# Tuning a Nanobody Against a Thioredoxin Family Protein

Our target was a thioredoxin family protein from Bacteroidota, and the sequence shown may be one domain of it.

Target, thioredoxin family protein: MAVSNVNDSEFNKALKTHDDVIVKYYADWCGACRLYAPIFKRLSEDKRFKKVKFLEVNIDHCPRAKGKVKIDFIPFVATFKNGELLDAMPTTQQTKTVIMLEELVRYDALIEHNYR

The binder was a nanobody, a single antibody domain that reaches its target mainly through three loops, CDR1, CDR2 and CDR3.

Starting nanobody: QVQLVESGGGSVQAGGSLRLSCAASGYTSSILAVGWFRQAPGKEREGVAALIIKHGITYYADSVKGRFTVSLDNAKNTVYLQMNSLKPEDTALYYCAAKLSSSGDAELPKYYDYWGQGTQVTVSA

Backbone model:
């Protein structure tokens, strides 16, 4: 699944049309964001997360999407379940991002107590 | 330019407490985060705790979560690290550092711009 670069309108539409969304917030001036981008892209192609919609948002151009979270540092990552913010943190690390993705895809299973 | 001076290190027995101070001077209004790092002999410098100034958000390494608390005294331009329930493995040279860039995270040493000289913490069994 490819990473979608979205504006504010597309961001809002994605939250309404996808159950599981992860967002990378970045800026063009951000060196750490360049190093993190291939990690985020590789995770978007991982079959474990094929139901997750991967977005990237440029914080300099997307004030409404930026306003959904409190960003001090970028890259900043947030997950949304059914349009509602689930988790958010600044991170450059694959291990932290995988934990966020795992919590996102398994959220409903844990709540429903549907173990087999 | 930012200058950072740590204090409060020393020797304690396991189970004891210490409070480290990081006094900041210079262009302190440009600081976005203050981080605490530690380095034991033969090991890499590692993140311990961080305070994000604007929102008061704190981060902790898993190994210290629940035992260490970072706080800020704005009036004194000083950040504290309260270390409780100390263990021998907490023995290290402790540094505070200031992050002035919004690029990167608050956990890794490479994203911090100014560093103190360090203060030694030694925890005996």
């Amino acid at each position: 699944m490819a990473v979608s670069n979205v504006n504010d309108s597309e961001f809002n539409k994605a939250l309404k049309t996808h159950d599981d969304v992860i967002v990378k917030y970045y800026a063009d001036w951000c060196g750490a964001c360049r190093l993190y981008a291939p990690i985020f892209k590789r995770l978007s192609e991982d079959k474990r997360f094929k139901k997750v919609k991967f977005l990237e948002v440029n914080i300099d151009h997307c004030p409404r999407a930026k306003g959904k979270v409190k960003i001090d540092f970028i890259p900043f990552v947030a997950t949304f379940k059914n349009g509602e913010l689930l988790d958010a943190m600044p991170t450059t690390q694959q291990t932290k991002t995988v934990i966020m993705l795992e919590e996102l895809v398994r959220y409903d299973a844990l709540i429903e107590h549907n173990y087999r | 330019q930012v200058q950072l001076v740590e204090s409060g290190g020393g020797s304690v027995q396991a189970g004891g407490s210490l409070r480290l101070s990081c006094a900041a001077s210079g262009y302190t209004s440009s600081i976005l985060a203050v981080g605490w790092f530690r380095q034991a002999p033969g090991k890499e410098r590692e993140g311990v705790a961080a305070l994000i100034i604007k929102h008061g958000i704190t981060y902790y390494a898993d190994s210290v979560k629940g035992r260490f608390t970072v706080s800020l005294d704005n009036a004194k331009n000083t950040v504290y690290l309260q270390m409780n329930s100390l263990k021998p493995e907490d023995t290290a040279l402790y540094y505070c550092a200031a992050k002035l860039s919004s690029s990167g995270d608050a956990e890794l040493p490479k994203y911090y711009d100014y560093w103190g000289q360090g203060t030694q913490v030694t925890v005996s069994a």

Residues are numbered sequentially along each chain as shown. Structures, and whether a change helped, hurt or did nothing, were all computed, not measured.

## The site

Proteins of this family commonly use a pair of cysteines to exchange disulfides. The nanobody sat beside that motif, near target Trp29, Cys30, Gly31 and Ala32. Next to it lay a loop running from Lys70 through Asp72 and Phe73 to Ile74, and beyond that Pro90, Thr91, Thr92, Gln93 and the helix residue Lys96.

In the starting model, binder Leu32, Ala33, Ile52, Lys99 and Ala106 gathered around target Phe73. Binder Ser102 and Gly104 paired backbone to backbone with target Ile74. Polar contacts surrounded this core: binder His55 with target Asp72, Asp105 with Thr92, and Glu107 with Gln93 and Lys96.

Each candidate was compared with the reference, meaning the best design so far.

## A106P

In comparison to the reference, the binder carrying A106P showed a predicted gain in affinity for the target. Ala106, in CDR3, had touched target Phe73. Proline kept that contact and added one with target Pro90, while neighbouring binder Asp105 picked up a hydrogen bond to Gln93. Proline's larger nonpolar surface probably suited this greasy patch. A106P became the new reference.

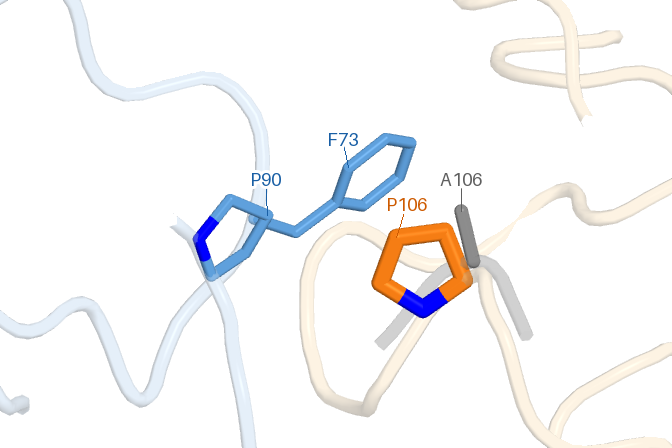
A106P in close-up with target Phe73 and Pro90, the old side chain in gray, the new one in orange and the target's residues in blue. Here and below, any dashes link polar atoms that lie close in one sampled model; the text follows the consensus of the predictions, so the two can differ.

## S102A

What happened to predicted binding with S102A was that it stayed about where it was. Ser102, in CDR3, met target Ile74 through its backbone, and alanine kept that pairing while also touching Trp29. Since the side chain took no part in the hydrogen bond, its loss plausibly cost little. The reference was unchanged.

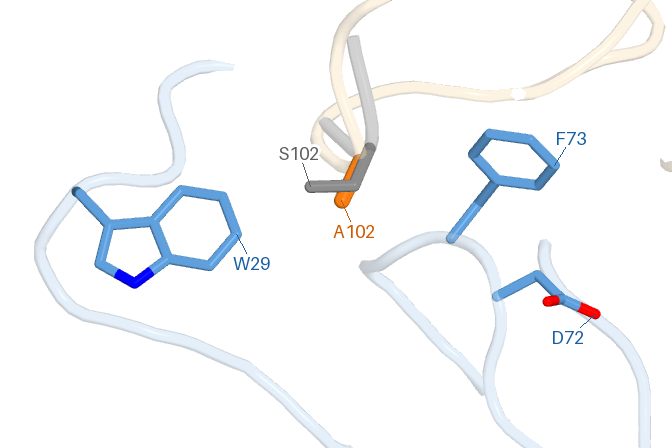
S102A in close-up with target Trp29, Asp72 and Phe73.

## L32Q, Y59R and L108F

The complex between the target and the L32Q, Y59R, L108F variant was predicted to bind far less tightly than the reference. Before the changes, Leu32 in CDR1 lay against target Phe73, Tyr59 in CDR2 against Pro90, and Leu108 in CDR3 against Gln93. The new complex could not be modelled reliably, so we had no trustworthy contacts for the replacements. Putting polar glutamine and charged arginine in place of side chains that met nonpolar residues may have hurt, but the three changes could not be separated. The reference stayed with A106P.

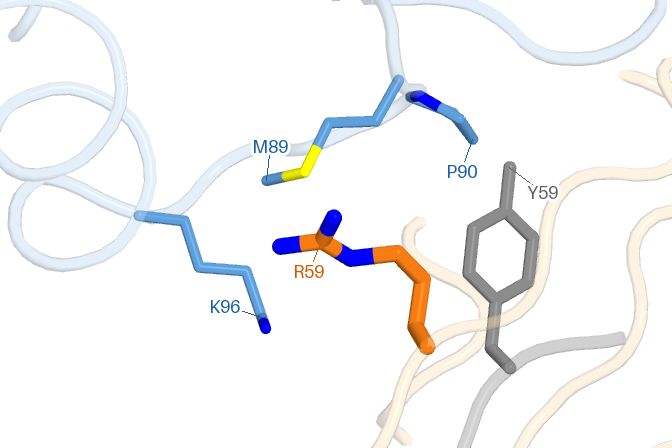
Y59R in close-up with target Met89, Pro90 and Lys96.

## Y111G

In comparison to the reference, the binder carrying Y111G showed a predicted loss of affinity for the target. Tyr111, near the end of CDR3, had rested on target Ala32 and Thr92. Glycine, with no side chain to offer, made no lasting contact there. The loss of the aromatic ring was the likely reason, and the reference kept its tyrosine.

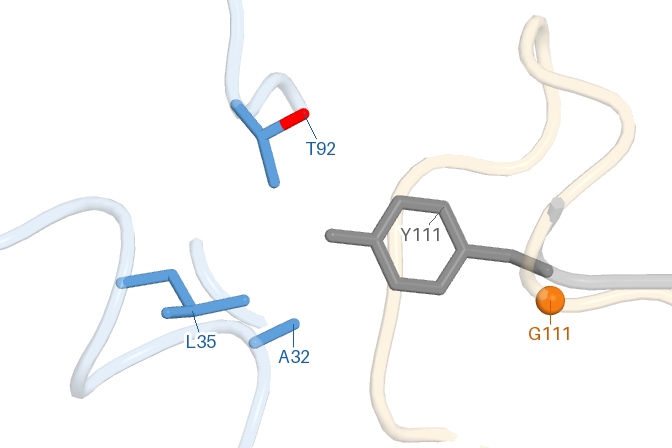
Y111G in close-up with target Ala32, Leu35 and Thr92.

## E107L

What happened to predicted binding with E107L was that it went down, and by a wide margin. Glu107, in CDR3, had formed a salt bridge with target Lys96 and a hydrogen bond to Gln93. Leucine can do neither, which probably left the lysine's positive charge unanswered. The model gave no dependable placement for the variant, so its own contacts remained unknown. The glutamate stayed in the reference.

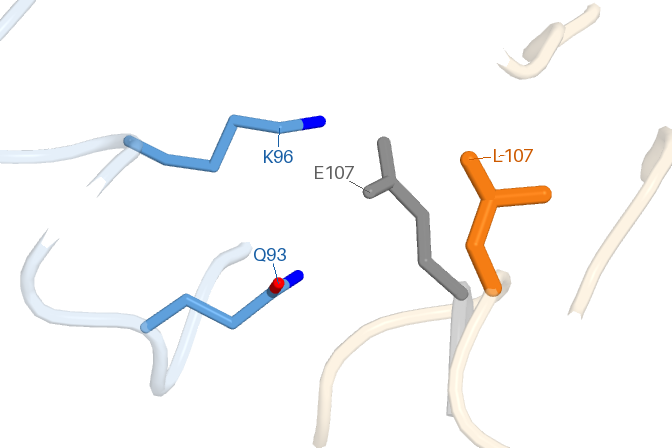
E107L, laid onto the reference's pose, with target Gln93 and Lys96.

## S103I

The complex between the target and the S103I variant was predicted to bind far less tightly than the reference. Ser103, in CDR3, had touched target Cys30, and its side chain had hydrogen bonded to the backbone of Ala32. Isoleucine is bulkier and cannot hydrogen bond through its side chain, a plausible reason for the drop. Here too, the modelled pose was too uncertain to read new contacts from. Serine remained.

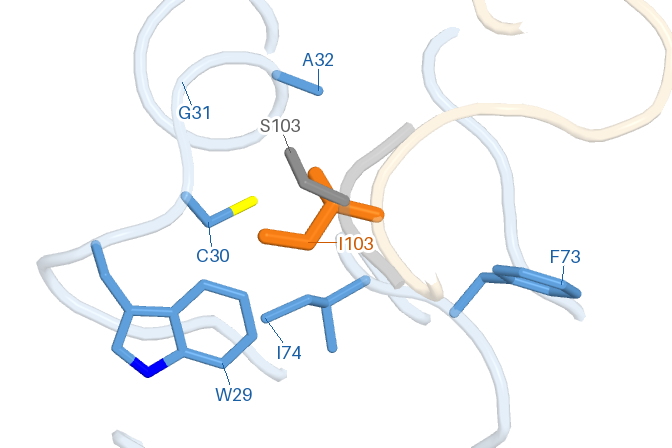
S103I, laid onto the reference's pose, with target Trp29, Cys30, Gly31, Ala32, Phe73 and Ile74.

## D105E

In comparison to the reference, the binder carrying D105E showed a large predicted loss of affinity for the target. Asp105, in CDR3, had touched target Thr91 and Thr92 and hydrogen bonded to Thr92 and Gln93. Glutamate has the same charge and kept the Thr92 bonds, but not the one to Gln93. Binder Glu107 and Leu108 also lost their contacts with Gln93. The extra length of glutamate was perhaps a poor fit in this spot, so charge alone was not enough. Asp105 was retained.

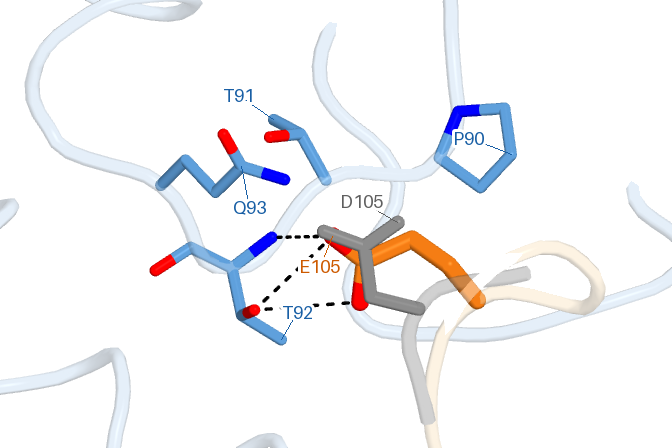
D105E in close-up with target Pro90, Thr91, Thr92 and Gln93.

## S103D

What happened to predicted binding with S103D was that it went up. We were back at CDR3 position 103, where serine had touched target Cys30 and hydrogen bonded to the backbone of Ala32. Aspartate kept both interactions and added a hydrogen bond to the backbone of Gly31. A side chain with more capacity for hydrogen bonding likely suited this polar stretch of backbone. The reference now carried A106P and S103D.

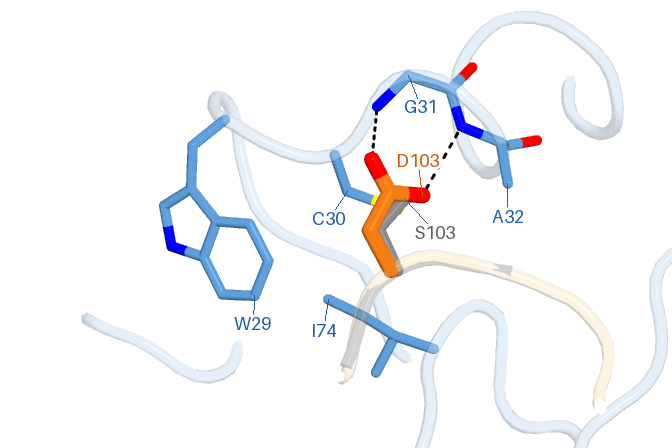
S103D in close-up with target Trp29, Cys30, Gly31, Ala32 and Ile74.

## Y59H, D103Y and D105G

The complex between the target and the Y59H, D103Y, D105G variant was predicted to bind far less tightly than the reference. Tyr59 had touched target Pro90, Asp103 had bonded to the backbone of Gly31 and Ala32, and Asp105 had held Thr92 and Gln93. No reliable pose emerged for the triple variant. Removing two acidic side chains that hydrogen bonded to the target was a likely contributor, though the shares of the three changes remained unknown. None was carried forward.

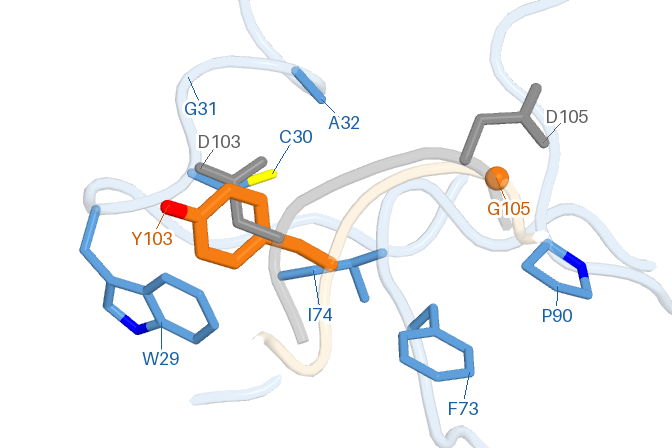
D103Y and D105G, laid onto the reference's pose, with target Trp29, Cys30, Gly31, Ala32, Phe73, Ile74 and Pro90.

## H55Y

In comparison to the reference, the binder carrying H55Y showed a predicted loss of affinity for the target. His55, in CDR2, had hydrogen bonded to target Asp72. Tyrosine lay against Lys70 and Asp72 but lacked that bond. The extra aromatic surface apparently did not make up for the lost polar contact, and histidine stayed.

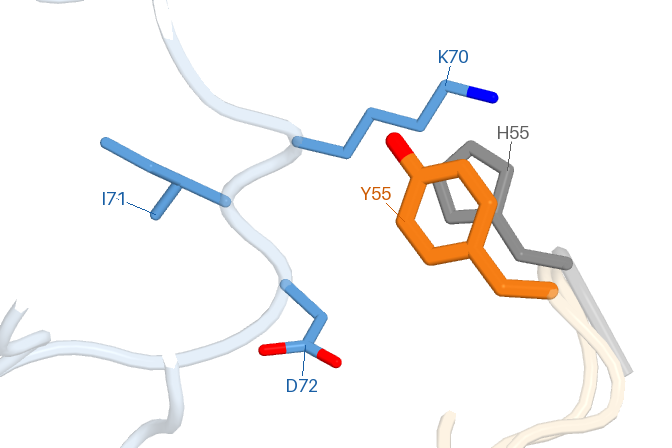
H55Y in close-up with target Lys70, Ile71 and Asp72.

## I52S, I57F and S102A

What happened to predicted binding with I52S, I57F and S102A together was that it went up. In CDR2, Ile52 had touched target Asp72 and Phe73; serine kept those contacts and added a hydrogen bond to Asp72. Ile57 had made no lasting contact, whereas phenylalanine reached Lys70 and Asp72. In CDR3, alanine 102 preserved the backbone pairing with Ile74. The new CDR2 contacts may explain the gain, but this candidate could not divide the credit. All three changes joined A106P and S103D in the reference.

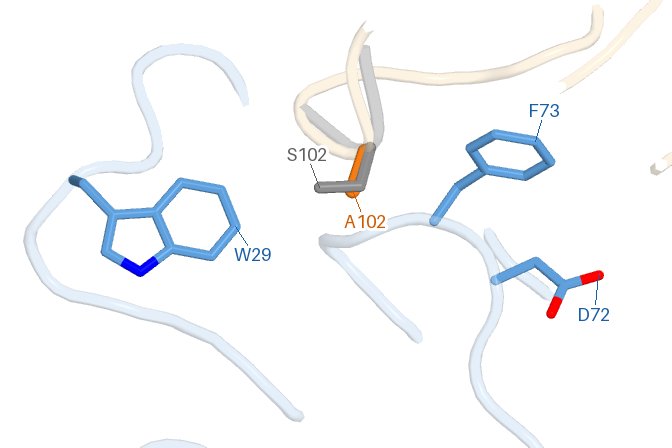
S102A in close-up with target Trp29, Asp72 and Phe73.

## L32Y

The complex between the target and the L32Y variant was predicted to bind less tightly than the reference. Leu32, in CDR1, had touched target Phe73. Tyrosine also touched Phe73, added contact with Asp72 and hydrogen bonded to its backbone, while binder Tyr59 gained contact with Phe73. Against that, binder His55 lost its contact with Lys70. The contacts did not clearly explain the loss; tyrosine's greater bulk may have been awkward here. Leucine stayed.

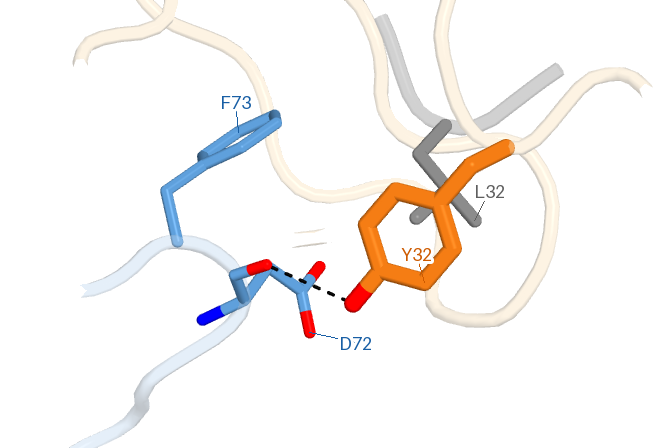
L32Y in close-up with target Asp72 and Phe73.

## Y111I

In comparison to the reference, the binder carrying Y111I showed a large predicted loss of affinity for the target. Tyr111 had been resting on target Ala32. Isoleucine is nonpolar but not aromatic, and its complex did not yield a pose we could trust. With glycine also weaker here, the tyrosine ring looked important, although nothing showed why isoleucine fared worse than glycine. The reference held.

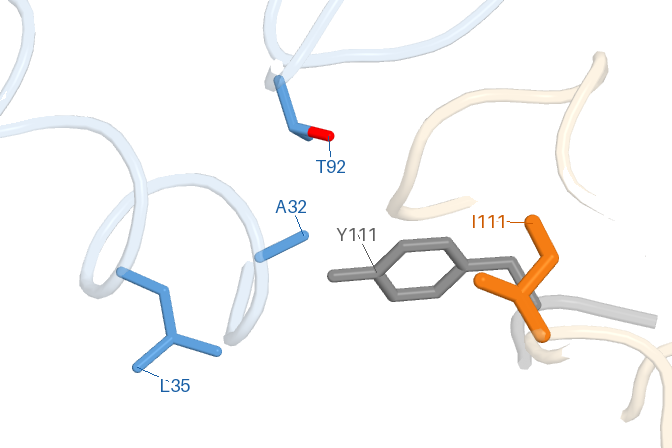
Y111I in close-up with target Ala32, Leu35 and Thr92.

## L32V, A33N and S52R

What happened to predicted binding with L32V, A33N and S52R together was that it went down sharply. In CDR1, valine 32 lost leucine's contact with target Phe73, while asparagine 33 still touched Phe73 as alanine had. In CDR2, arginine 52 touched Asp72 but lost serine's hydrogen bond to it and the contact with Phe73. Binder His55 also let go of Lys70. Weaker cover over Phe73 was a plausible factor, but the changes were not tested apart. The reference was unchanged.

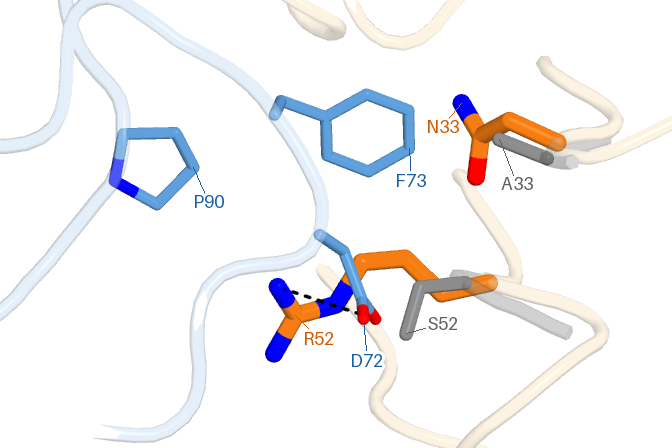
S52R and A33N in close-up with target Asp72, Phe73 and Pro90.

## L108V

The complex between the target and the L108V variant was predicted to bind less tightly than the reference. Leu108, in CDR3, had only grazed target Thr92 and Gln93, and the smaller valine lost even that. Elsewhere, binder Leu32 lost Phe73, Tyr59 lost Pro90, and Asp105 lost its hydrogen bond to Gln93, while Phe57 gained contact with Phe73. Valine's shorter side chain may have supported the surrounding interface less well. Leucine remained.

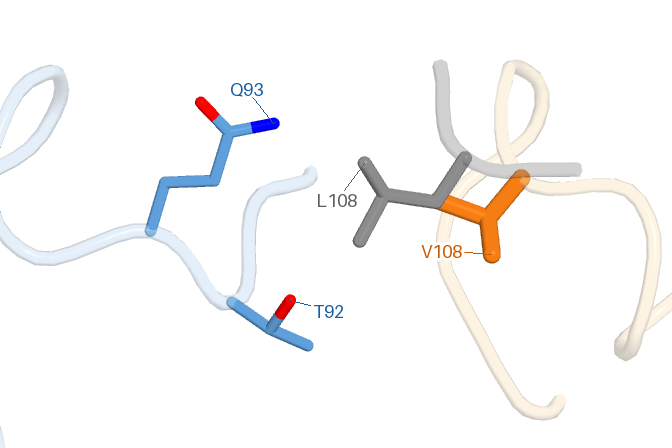
L108V in close-up with target Thr92 and Gln93.

## A102S

In comparison to the reference, the binder carrying A102S showed essentially no predicted change in affinity for the target. This swap restored the original serine, and the backbone pairing with target Ile74 persisted. As with the opposite swap earlier, the small side chain seemed to matter little. That also suggested the gain from the I52S, I57F, S102A set came mostly from CDR2. Alanine stayed in the reference.

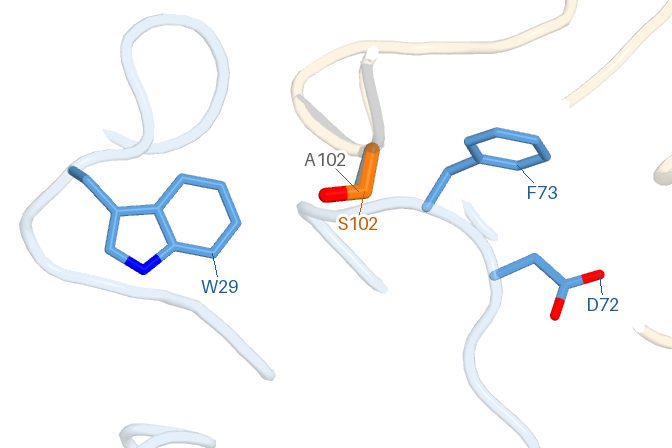
A102S in close-up with target Trp29, Asp72 and Phe73.

## A102Y, D103I and E107K

What happened to predicted binding with A102Y, D103I and E107K together was that it went down steeply. Ala102 had paired with target Ile74 through its backbone, Asp103 had bonded to the backbone of Gly31 and Ala32, and Glu107 had formed a salt bridge with Lys96. The variant's pose was too unsure to supply new contacts. Lysine facing Lys96 would set like charges together, a probable problem, but the blame could not be apportioned. The reference stood.

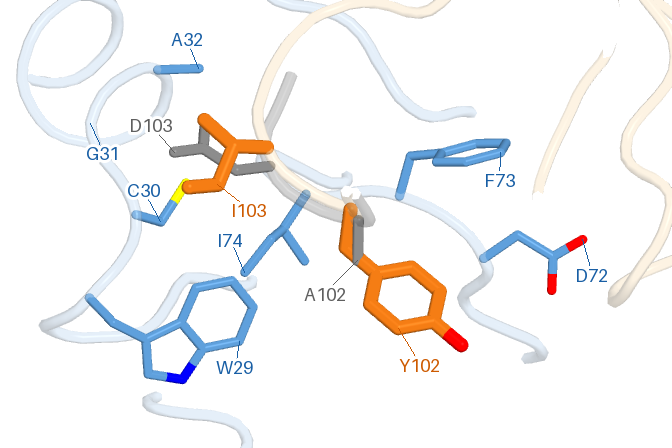
D103I and A102Y, laid onto the reference's pose, with target Trp29, Cys30, Gly31, Ala32, Asp72, Phe73 and Ile74.

## The final design

The last reference was the overall best. It carried I52S, I57F, S102A, S103D and A106P, and was predicted to bind far better than the starting nanobody.

Final nanobody: QVQLVESGGGSVQAGGSLRLSCAASGYTSSILAVGWFRQAPGKEREGVAALSIKHGFTYYADSVKGRFTVSLDNAKNTVYLQMNSLKPEDTALYYCAAKLSADGDPELPKYYDYWGQGTQVTVSA

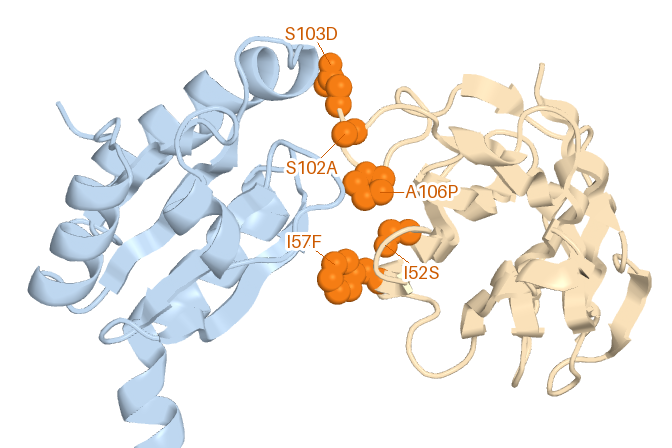
The whole final complex, with the target in pale blue, the binder in pale orange and the side chains that differ from the start as orange spheres.

## What this target wants from a binder

The predictions favored a nonpolar cover over target Phe73. Binder Leu32 served better than tyrosine, and the sets that replaced it with glutamine or valine also fell. Proline at 106 extended the cover to Pro90.

Around that core, they favored well-placed polar groups. Position 103 wanted a side chain able to hydrogen bond to the backbone of Gly31 and Ala32: aspartate beat serine, and isoleucine did badly. Position 105 wanted aspartate, not the longer glutamate. Position 107 wanted a negative charge facing Lys96, and leucine there was costly. His55 outdid tyrosine beside Asp72. Serine 52 and phenylalanine 57 looked useful together, though their separate worth is unknown.

Position 111 called for tyrosine, and position 108 preferred leucine to valine. At 102, serine and alanine were interchangeable, which fits a residue working through its backbone.

What to avoid, then, is removing the acidic groups at 103, 105 and 107, trimming Tyr111, or changing several contact residues at once. Tyr59 was altered only in losing groups, so keeping it is prudent, not proven.